Side-chain replacements in an antibody Fv designed against Rpo11

The starting design was an antibody Fv that lay, mainly by its heavy chain, across a helix and a neighboring strand of Rpo11, a DNA-directed RNA polymerase subunit from a Thermoprotei archaeon. All structures and effects on binding described here were computed, not measured.

Target sequence: MVFEEVEVKVLERTPRTLELEIKGEGHTLCNLLVDFLNRHPDVEYASYTIEHPLIGVPRLFIKTKTQDPLKILFETLDELEEILSKLQEKAEEELAETA

Starting design: VH: QVQLVQSGAEVKKPGSSVKVSCKASGGTFGISLLGWVRQAPGQGLEWVGSVNPSSGTANYARKFQGRVTITADKSSNIAYMELTSLRFEDTAVYYCARIRSLILEDDNEIFMSPIKVWGQGTTVTVSS VL: QSALTQPPSASGSPGQSVTISCTGTYNDIGNGNYDSWYQQHAGKVPKLMIFEEFTRPSGVPDRFSGSKSGNTASLTVSGLQAEDEADYYCSSSEDGGVTVVFGGGTKLTVL

Backbone model:
């Protein structure tokens, strides 16, 4: 759903790095986000990790070559939303044909 | 693609209230505010306020404090803007908007994106 | 009330360049990634043209460019075309980033 219960805090930001703390789940979505980030030509490296599975807080890290990593994060989120929205439309069209 | 679909046009009398809805669809990852912008006929764009749908926290432009309430219903993905004590000058098109935002830890600054996604607008006419 | 000042109008002939200014009063311009420009044709929803001072979203022609100097942002439209006739608004943030501020708008006329 659009209004999700995900808490995000900026732990560190430099001109070329961004580290976020992500709470509230979404491992599948975070892994997909990391995959999309790593495909971006200006992303040097992105990862999503949890240091301690029981007590650790999930972290997202982004390092970029030239652009602001926050800009790239927001653009990648928009790209991901567009792709998933297109998949939802196609699934709904195919389900409607059986009604 | 995120879509914002607003409720239909309203005609209201001075002194009454209006509540405009904005249904969000197509989003998959939250880090967003739902904002409201209005535009009176022949006039510029004017910020009304916003709500964080996750926390329910709202912020209002100073001009509207005391008359506006902005809320979000997580279960329906609908945000609302209610404006009370309507005047003729409140006649405008009211737009909802999706804005990405992050809060910096320890200093409470909010980074907001530009507005890429707008609702279609709701015309509110205040007439006697 | 808006703290961003734009000229109320601007004009140019087809093929010319026109620059619209937007001046803040206190660190309104260049405050992070939130300096932006919107185009609005009559009766239409505003469209984002420039953000982060000079960045164009996908689908915006490269004849639209942004720049900043001090507390003044500028939108330049080169190779002016008839469809560029519209209202243009600059935008920034204030109050620790929780409030969006718009300029008063500039009506661009193509002669």

Numbering is sequential along each chain and follows no antibody scheme. Binder residues are marked heavy or light, and unmarked residues belong to the target. Each mutant was made from, and compared with, the best design at that point, called the parent.

In CDR-H3, heavy R98 and heavy R100 formed salt bridges with D78 and E81 on the target helix, and heavy K116 paired with D78. Heavy L102 lay between strand and helix, against V8, V10, L70 and F74. CDR-H1 added nonpolar contacts, heavy F29 with L33 and L77 and heavy I31 with V8, while several heavy residues surrounded F3 near the target's N terminus. Light E52 rested against K71.

The model suggested that heavy L104Y/light E52Y left affinity for the target about where it was. The tyrosine in CDR-H3 kept the leucine's contact with V10 and added a hydrogen bond to R13, and the one in CDR-L2 met K71 as the glutamate had. Both sites apparently had room for a ring, but the new hydrogen bond brought no evident net benefit. The starting design remained the parent.

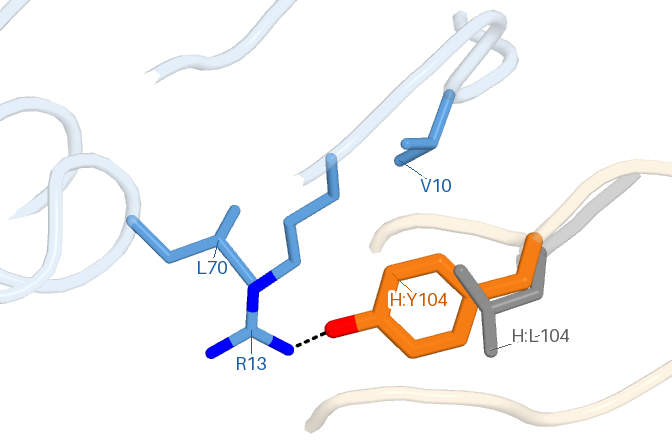
Heavy L104Y with target V10, R13 and L70, showing the old side chain in gray, the new one in orange and target residues in blue. Only one of the repeated predictions is pictured each time, with dashes for its possible hydrogen bonds; the description keeps to bonds found in a majority of the models.

Computed against the parent, heavy R100T/light E52D was strongly negative for binding. Heavy R100 had lain along F74 and L77 while pairing with D78 and E81, and light E52 had touched K71. The mutant could not be placed reliably on the target. Threonine may have been too short to cover that stretch of helix, although the shortened light-chain side chain could have contributed.

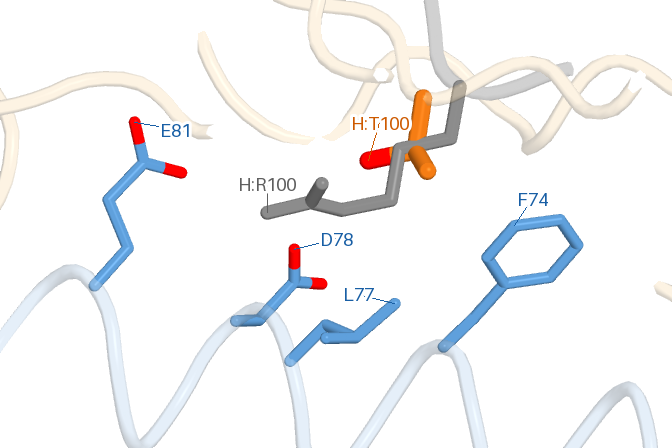
Heavy R100T with target F74, L77, D78 and E81.

The predicted affinity of the heavy I31R mutant sank far below that of the parent. The CDR-H1 isoleucine had rested on V8 of the strand, and no dependable complex emerged with arginine. A long, charged side chain was presumably a poor match for this nonpolar spot.

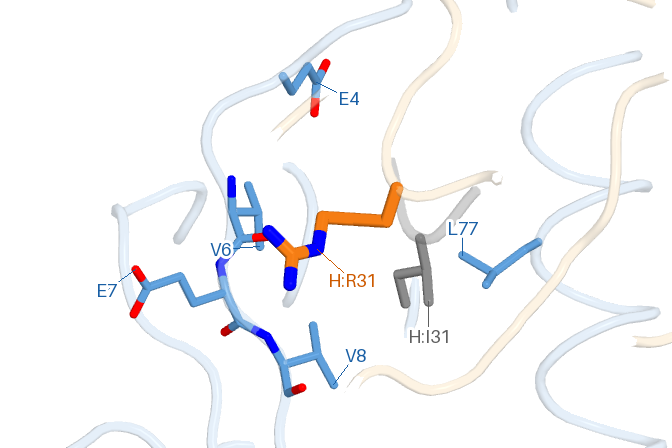
Heavy I31R laid onto the parent's pose, with target E4, V6, E7, V8 and L77.

According to the model, heavy L102W left affinity much lower than before. The leucine had fitted among V8, V10, L70 and F74, whereas the mutant's position on the target was uncertain. Since tryptophan is also hydrophobic, the likely difficulty was fitting its large, rigid ring between strand and helix.

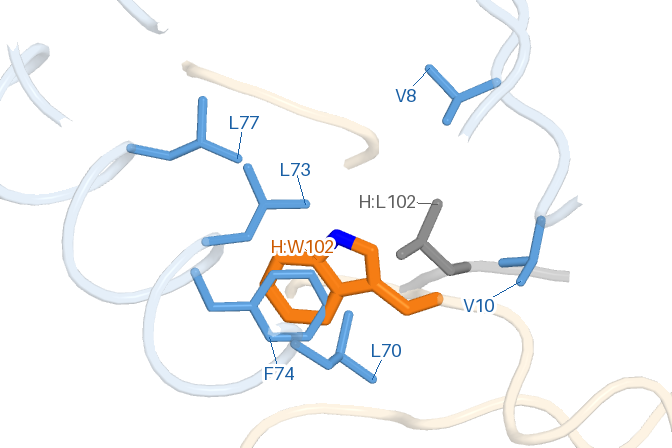
Heavy L102W laid onto the parent's pose, with target V8, V10, L70, L73, F74 and L77.

For heavy R98T/L102P, the computed effect on binding was strongly negative. The replacements removed the arginine that paired with D78 and E81 and the leucine that filled the groove beside F74, and no reliable pose resulted. Proline also restricts the backbone and might have distorted CDR-H3, but the two effects could not be separated.

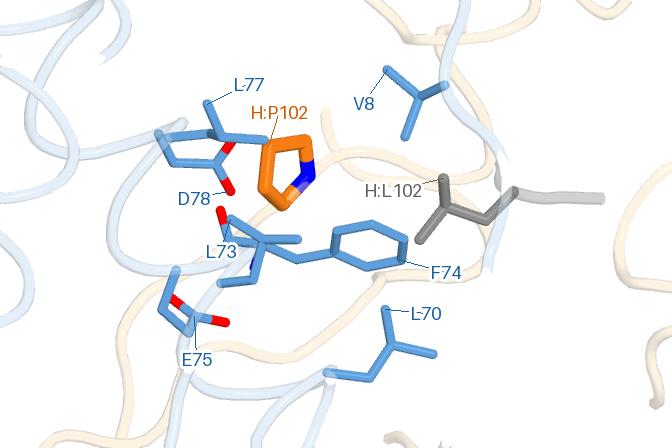
Heavy L102P laid onto the parent's pose, with target residues including V8, L70, F74 and D78.

The heavy R100P mutant's affinity was expected to fall far below the parent's. Its modelled complex was too uncertain for contacts to be read. Proline has neither the arginine's reach toward F74 and L77 nor a hydrogen-bond donor for D78 or E81, and it may also have bent the loop unfavorably.

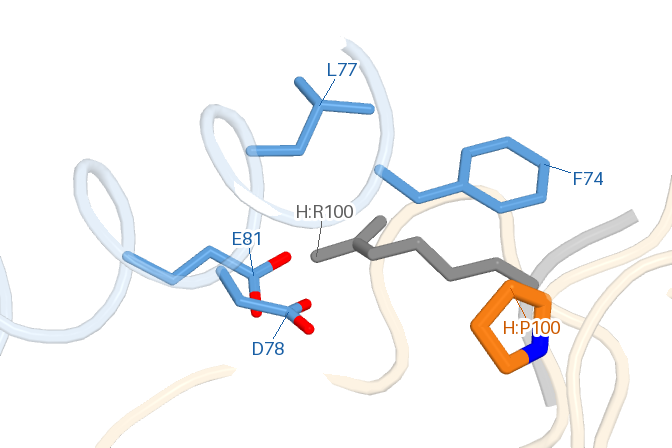
Heavy R100P laid onto the parent's pose, with target F74, L77, D78 and E81.

The model indicated that heavy R100W left affinity higher than before. Tryptophan gave up the salt bridges to D78 and E81, but lay against F74, L77 and E81 and donated a hydrogen bond to D78. This implied that the position needed a large side chain able to cover the helix more than it needed a charge. The pose also shifted. The backbone of heavy G27 gained a hydrogen bond to Q88 and heavy F29 reached F3 and E81, while heavy A24 left V2, and heavy L34 and heavy P53 left F3. This mutant became the parent.

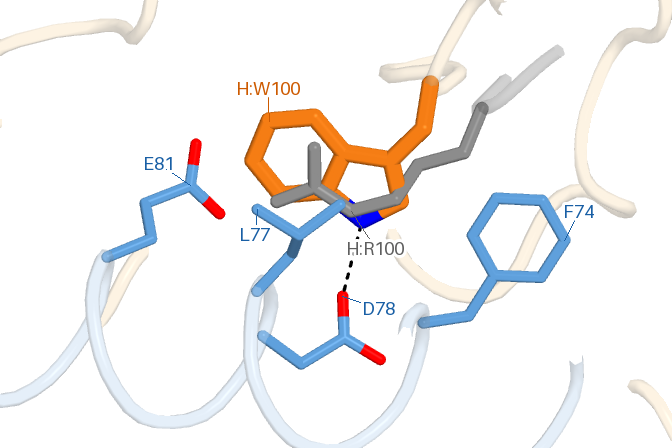
Heavy R100W with target F74, L77, D78 and E81.

Relative to the new parent, heavy F111W/S113T was computed to be strongly unfavorable for binding. In CDR-H3, heavy F111 had touched L70 and F74, and heavy S113 had sat against F74. The mutant gave no trustworthy pose. Both replacements added bulk beside the same target ring, so crowding by either was plausible.

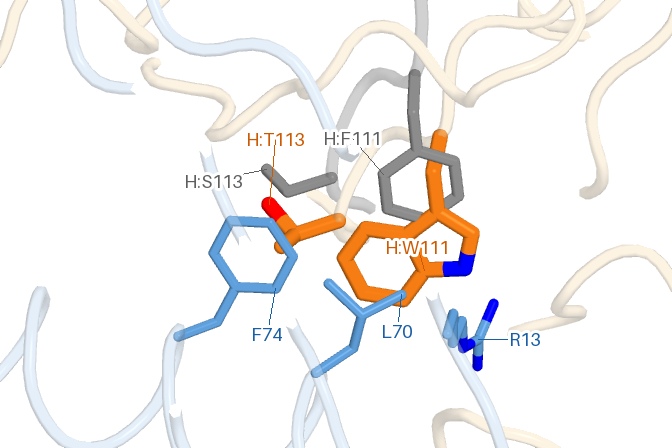
Heavy F111W/S113T with target R13, L70 and F74.

The modelled affinity of heavy L102M/F111E dropped far below the parent's. Methionine kept the leucine's contacts with V8 and F74, lost V10 and reached L70 and L73. Glutamate retained L70 but lost F74, and a hydrogen bond from light Y34 to R13 disappeared. Holding a carboxylate against a nonpolar surface was probably costly, though the more flexible methionine may have shared responsibility.

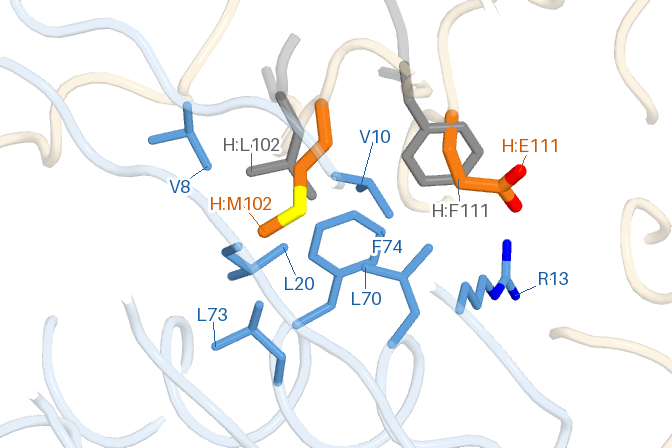
Heavy L102M/F111E with target residues including V8, V10, L70, L73 and F74.

The model suggested that heavy I31D/F111V left affinity much lower than before. In the parent, heavy I31 was nestled among V6, V8 and L77, and heavy F111 covered L70 and F74. No credible arrangement was found for the mutant. Aspartate would have brought charge into a hydrophobic patch, as arginine would have earlier, and valine would have offered less reach than phenylalanine. Either could have accounted for the loss.

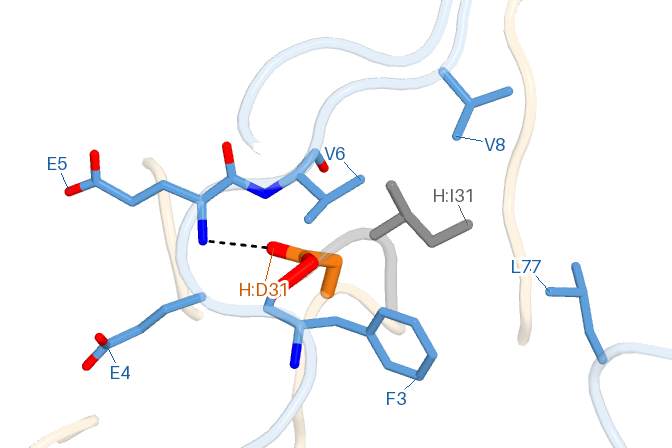
Heavy I31D with target F3, E4, E5, V6, V8 and L77.

Computed against the parent, heavy F29L/E105A was positive for binding. Heavy F29 had touched target F3, L29, L77, L80, E81 and L84, of which the smaller leucine kept only F3. Heavy E105 had merely grazed the strand, whereas alanine settled against K9 and L11 and formed a main-chain hydrogen bond with V10. Heavy K116 regained its salt bridge to D78, while the salt bridge from heavy D107 to K9 and the hydrogen bond from light Y34 to R13 were lost. Closer pairing of CDR-H3 with the strand may have outweighed these losses, but neither replacement was tested alone. Both were carried forward.

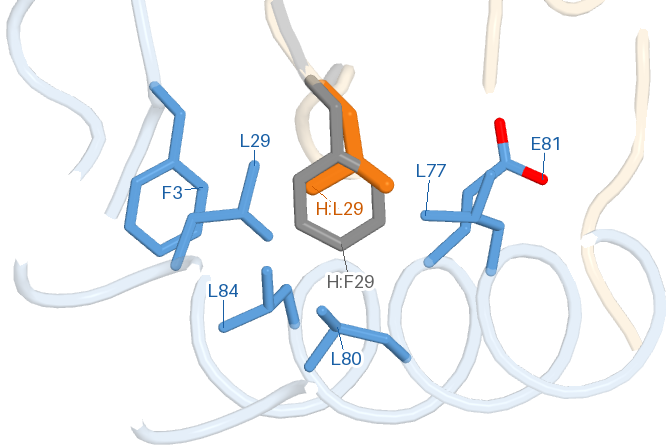
Heavy F29L with target F3, L29, L77, L80, E81 and L84.

The heavy S113A mutant's predicted affinity fell far below that of this parent. Alanine touched F74 just as serine had, and the backbone of heavy L29 gained a hydrogen bond to E81, so the contacts did not explain the result. The serine hydroxyl may have helped to hold the loop in shape.

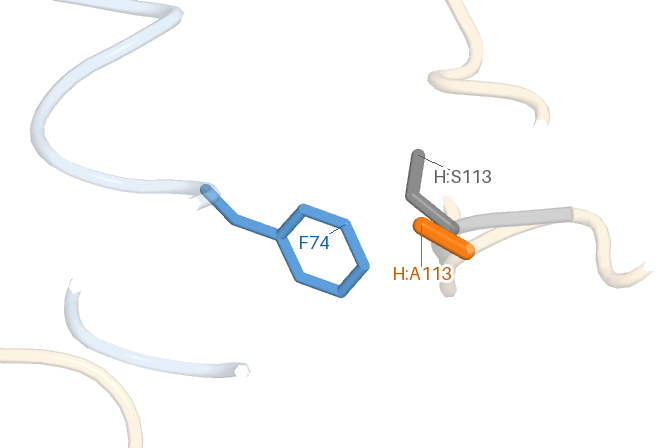
Heavy S113A with target F74.

In the model, heavy R98E/I103T left affinity far lower than before. Heavy R98 had paired with D78 and E81, and heavy I103 had lain over E7 and K9 while its backbone hydrogen-bonded to those of V8 and V10. The mutant had no well-defined pose. Glutamate would have faced acidic residues on the helix, making repulsion a likely contributor, and threonine would have offered the strand less nonpolar surface.

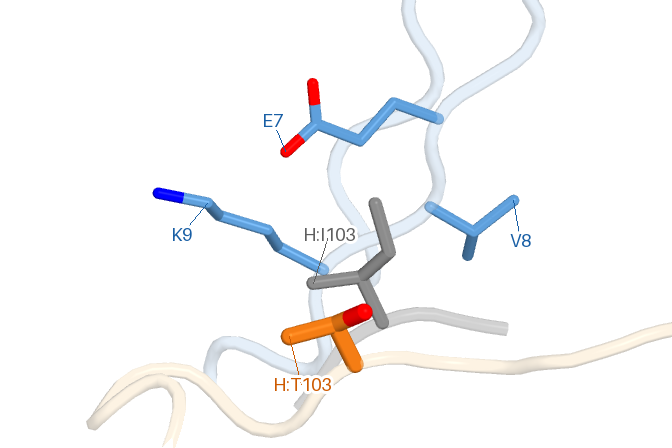
Heavy I103T, from the double mutant, with target E7, V8 and K9.

On its own, heavy I103T was computed to be negative for binding. The main-chain hydrogen bonds with V8 and V10 survived, but the contacts with E7 and K9 were lost, and light E52 came against K71. Isoleucine therefore seemed to contribute by covering the aliphatic parts of the strand's charged side chains. The milder decline suggested that heavy R98E had done additional harm in the double mutant.

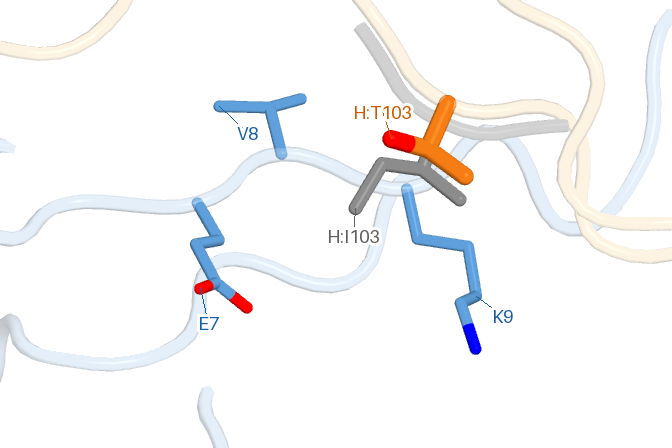
Heavy I103T alone, with target E7, V8 and K9.

The affinity of heavy F111M/light T55N was predicted to rise above the parent's. Methionine stayed on L70 and gave up F74, which heavy P114 now touched. In CDR-L2, asparagine kept the threonine's contact with K71 and also reached D68, forming a hydrogen bond to it. A flexible nonpolar side chain may have let CDR-H3 settle differently around F74, and the amide suited the polar edge of the site, but their shares of the gain were unknown. This mutant became the parent.

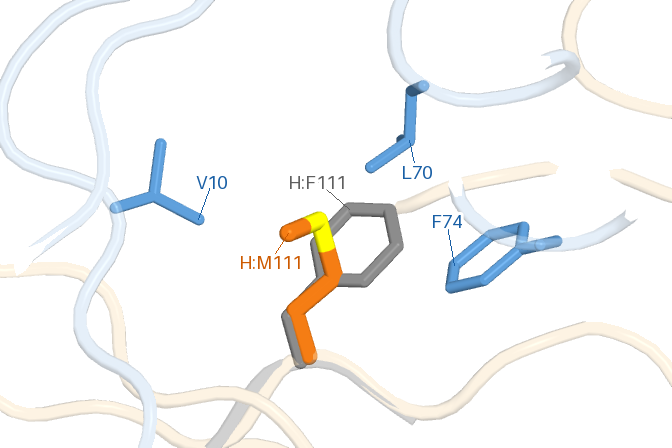
Heavy F111M with target V10, L70 and F74.

The model suggested that heavy S54G/L102H left affinity much lower than before. Heavy S54 in CDR-H2 had only brushed E5, whereas heavy L102 had sat against V8, V10 and F74. The mutant could not be positioned with any certainty. A polar ring in the hydrophobic groove seemed the likelier cause, although glycine might also have loosened CDR-H2.

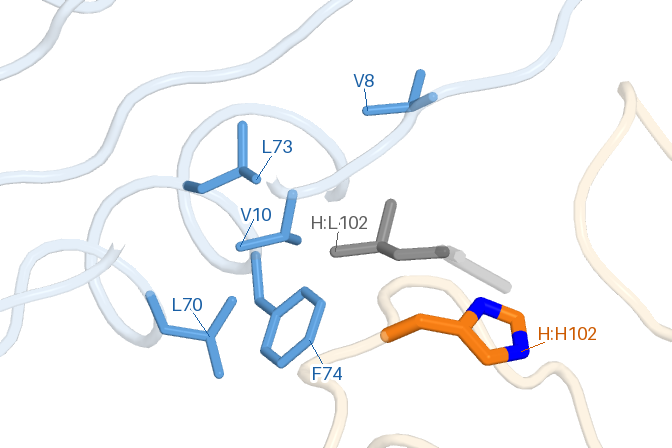
Heavy L102H laid onto the parent's pose, with target V8, V10, L70, L73 and F74.

Computed against the parent, heavy S101I was about neutral for binding. Neither serine nor isoleucine made lasting contact with the target from this CDR-H3 position, though the neighboring heavy L102 gained L73. The added nonpolar surface apparently had nothing on the target to cover, and the replacement was not kept.

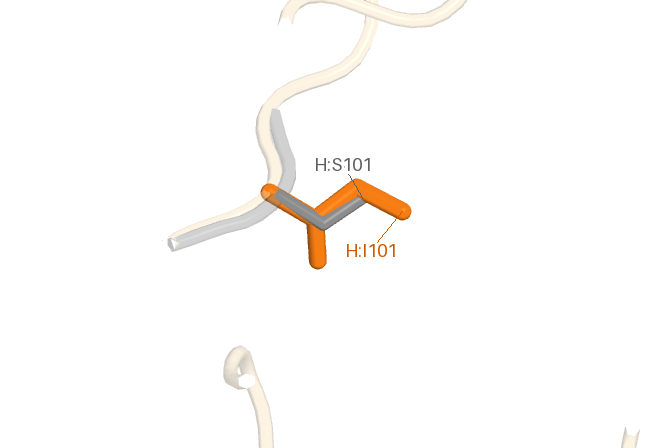
Heavy S101I, with no target residue near enough to be drawn.

The best design overall carried heavy F29L/R100W/E105A/F111M and light T55N. It was predicted to bind far better than the starting design, and its interface was modelled with confidence.

Final design: VH: QVQLVQSGAEVKKPGSSVKVSCKASGGTLGISLLGWVRQAPGQGLEWVGSVNPSSGTANYARKFQGRVTITADKSSNIAYMELTSLRFEDTAVYYCARIWSLILADDNEIMMSPIKVWGQGTTVTVSS VL: QSALTQPPSASGSPGQSVTISCTGTYNDIGNGNYDSWYQQHAGKVPKLMIFEEFNRPSGVPDRFSGSKSGNTASLTVSGLQAEDEADYYCSSSEDGGVTVVFGGGTKLTVL

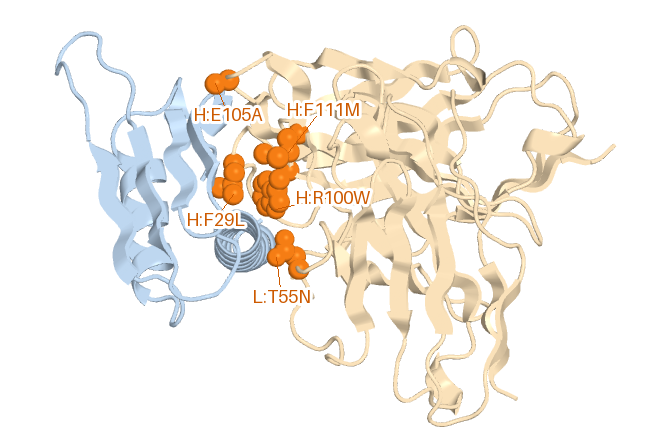
The whole final complex, with the target in pale blue, the binder in pale orange and the side chains that differ from the start as orange spheres.

The predictions favored a binder whose CDR-H3 engaged helix and strand together. On the helix, they favored tryptophan at heavy 100 to cover F74 and L77 and hydrogen-bond to D78, with heavy R98 and heavy K116 supplying positive charge to the acidic face. Between helix and strand, they favored medium-sized aliphatic side chains, leucine at heavy 102 and isoleucine at heavy 31. Along the strand, they favored main-chain pairing with V8 and V10, supported by isoleucine at heavy 103. Leucine at heavy 29 and a small alanine at heavy 105 were favored as a pair, as were a nonpolar methionine at heavy 111 and a hydrogen-bonding asparagine at light 55.

The predictions argued against charge at heavy 31, proline at heavy 100, tryptophan at heavy 102, threonine at heavy 103 and loss of the serine at heavy 113. Less directly, the double mutants argued against an acid at heavy 98 or heavy 111, a short side chain at heavy 100 and the other replacements tried at heavy 102. The preferred side chains covered the target's nonpolar groove without overfilling it and presented positive charge or hydrogen-bond donors to the acidic residues beside it.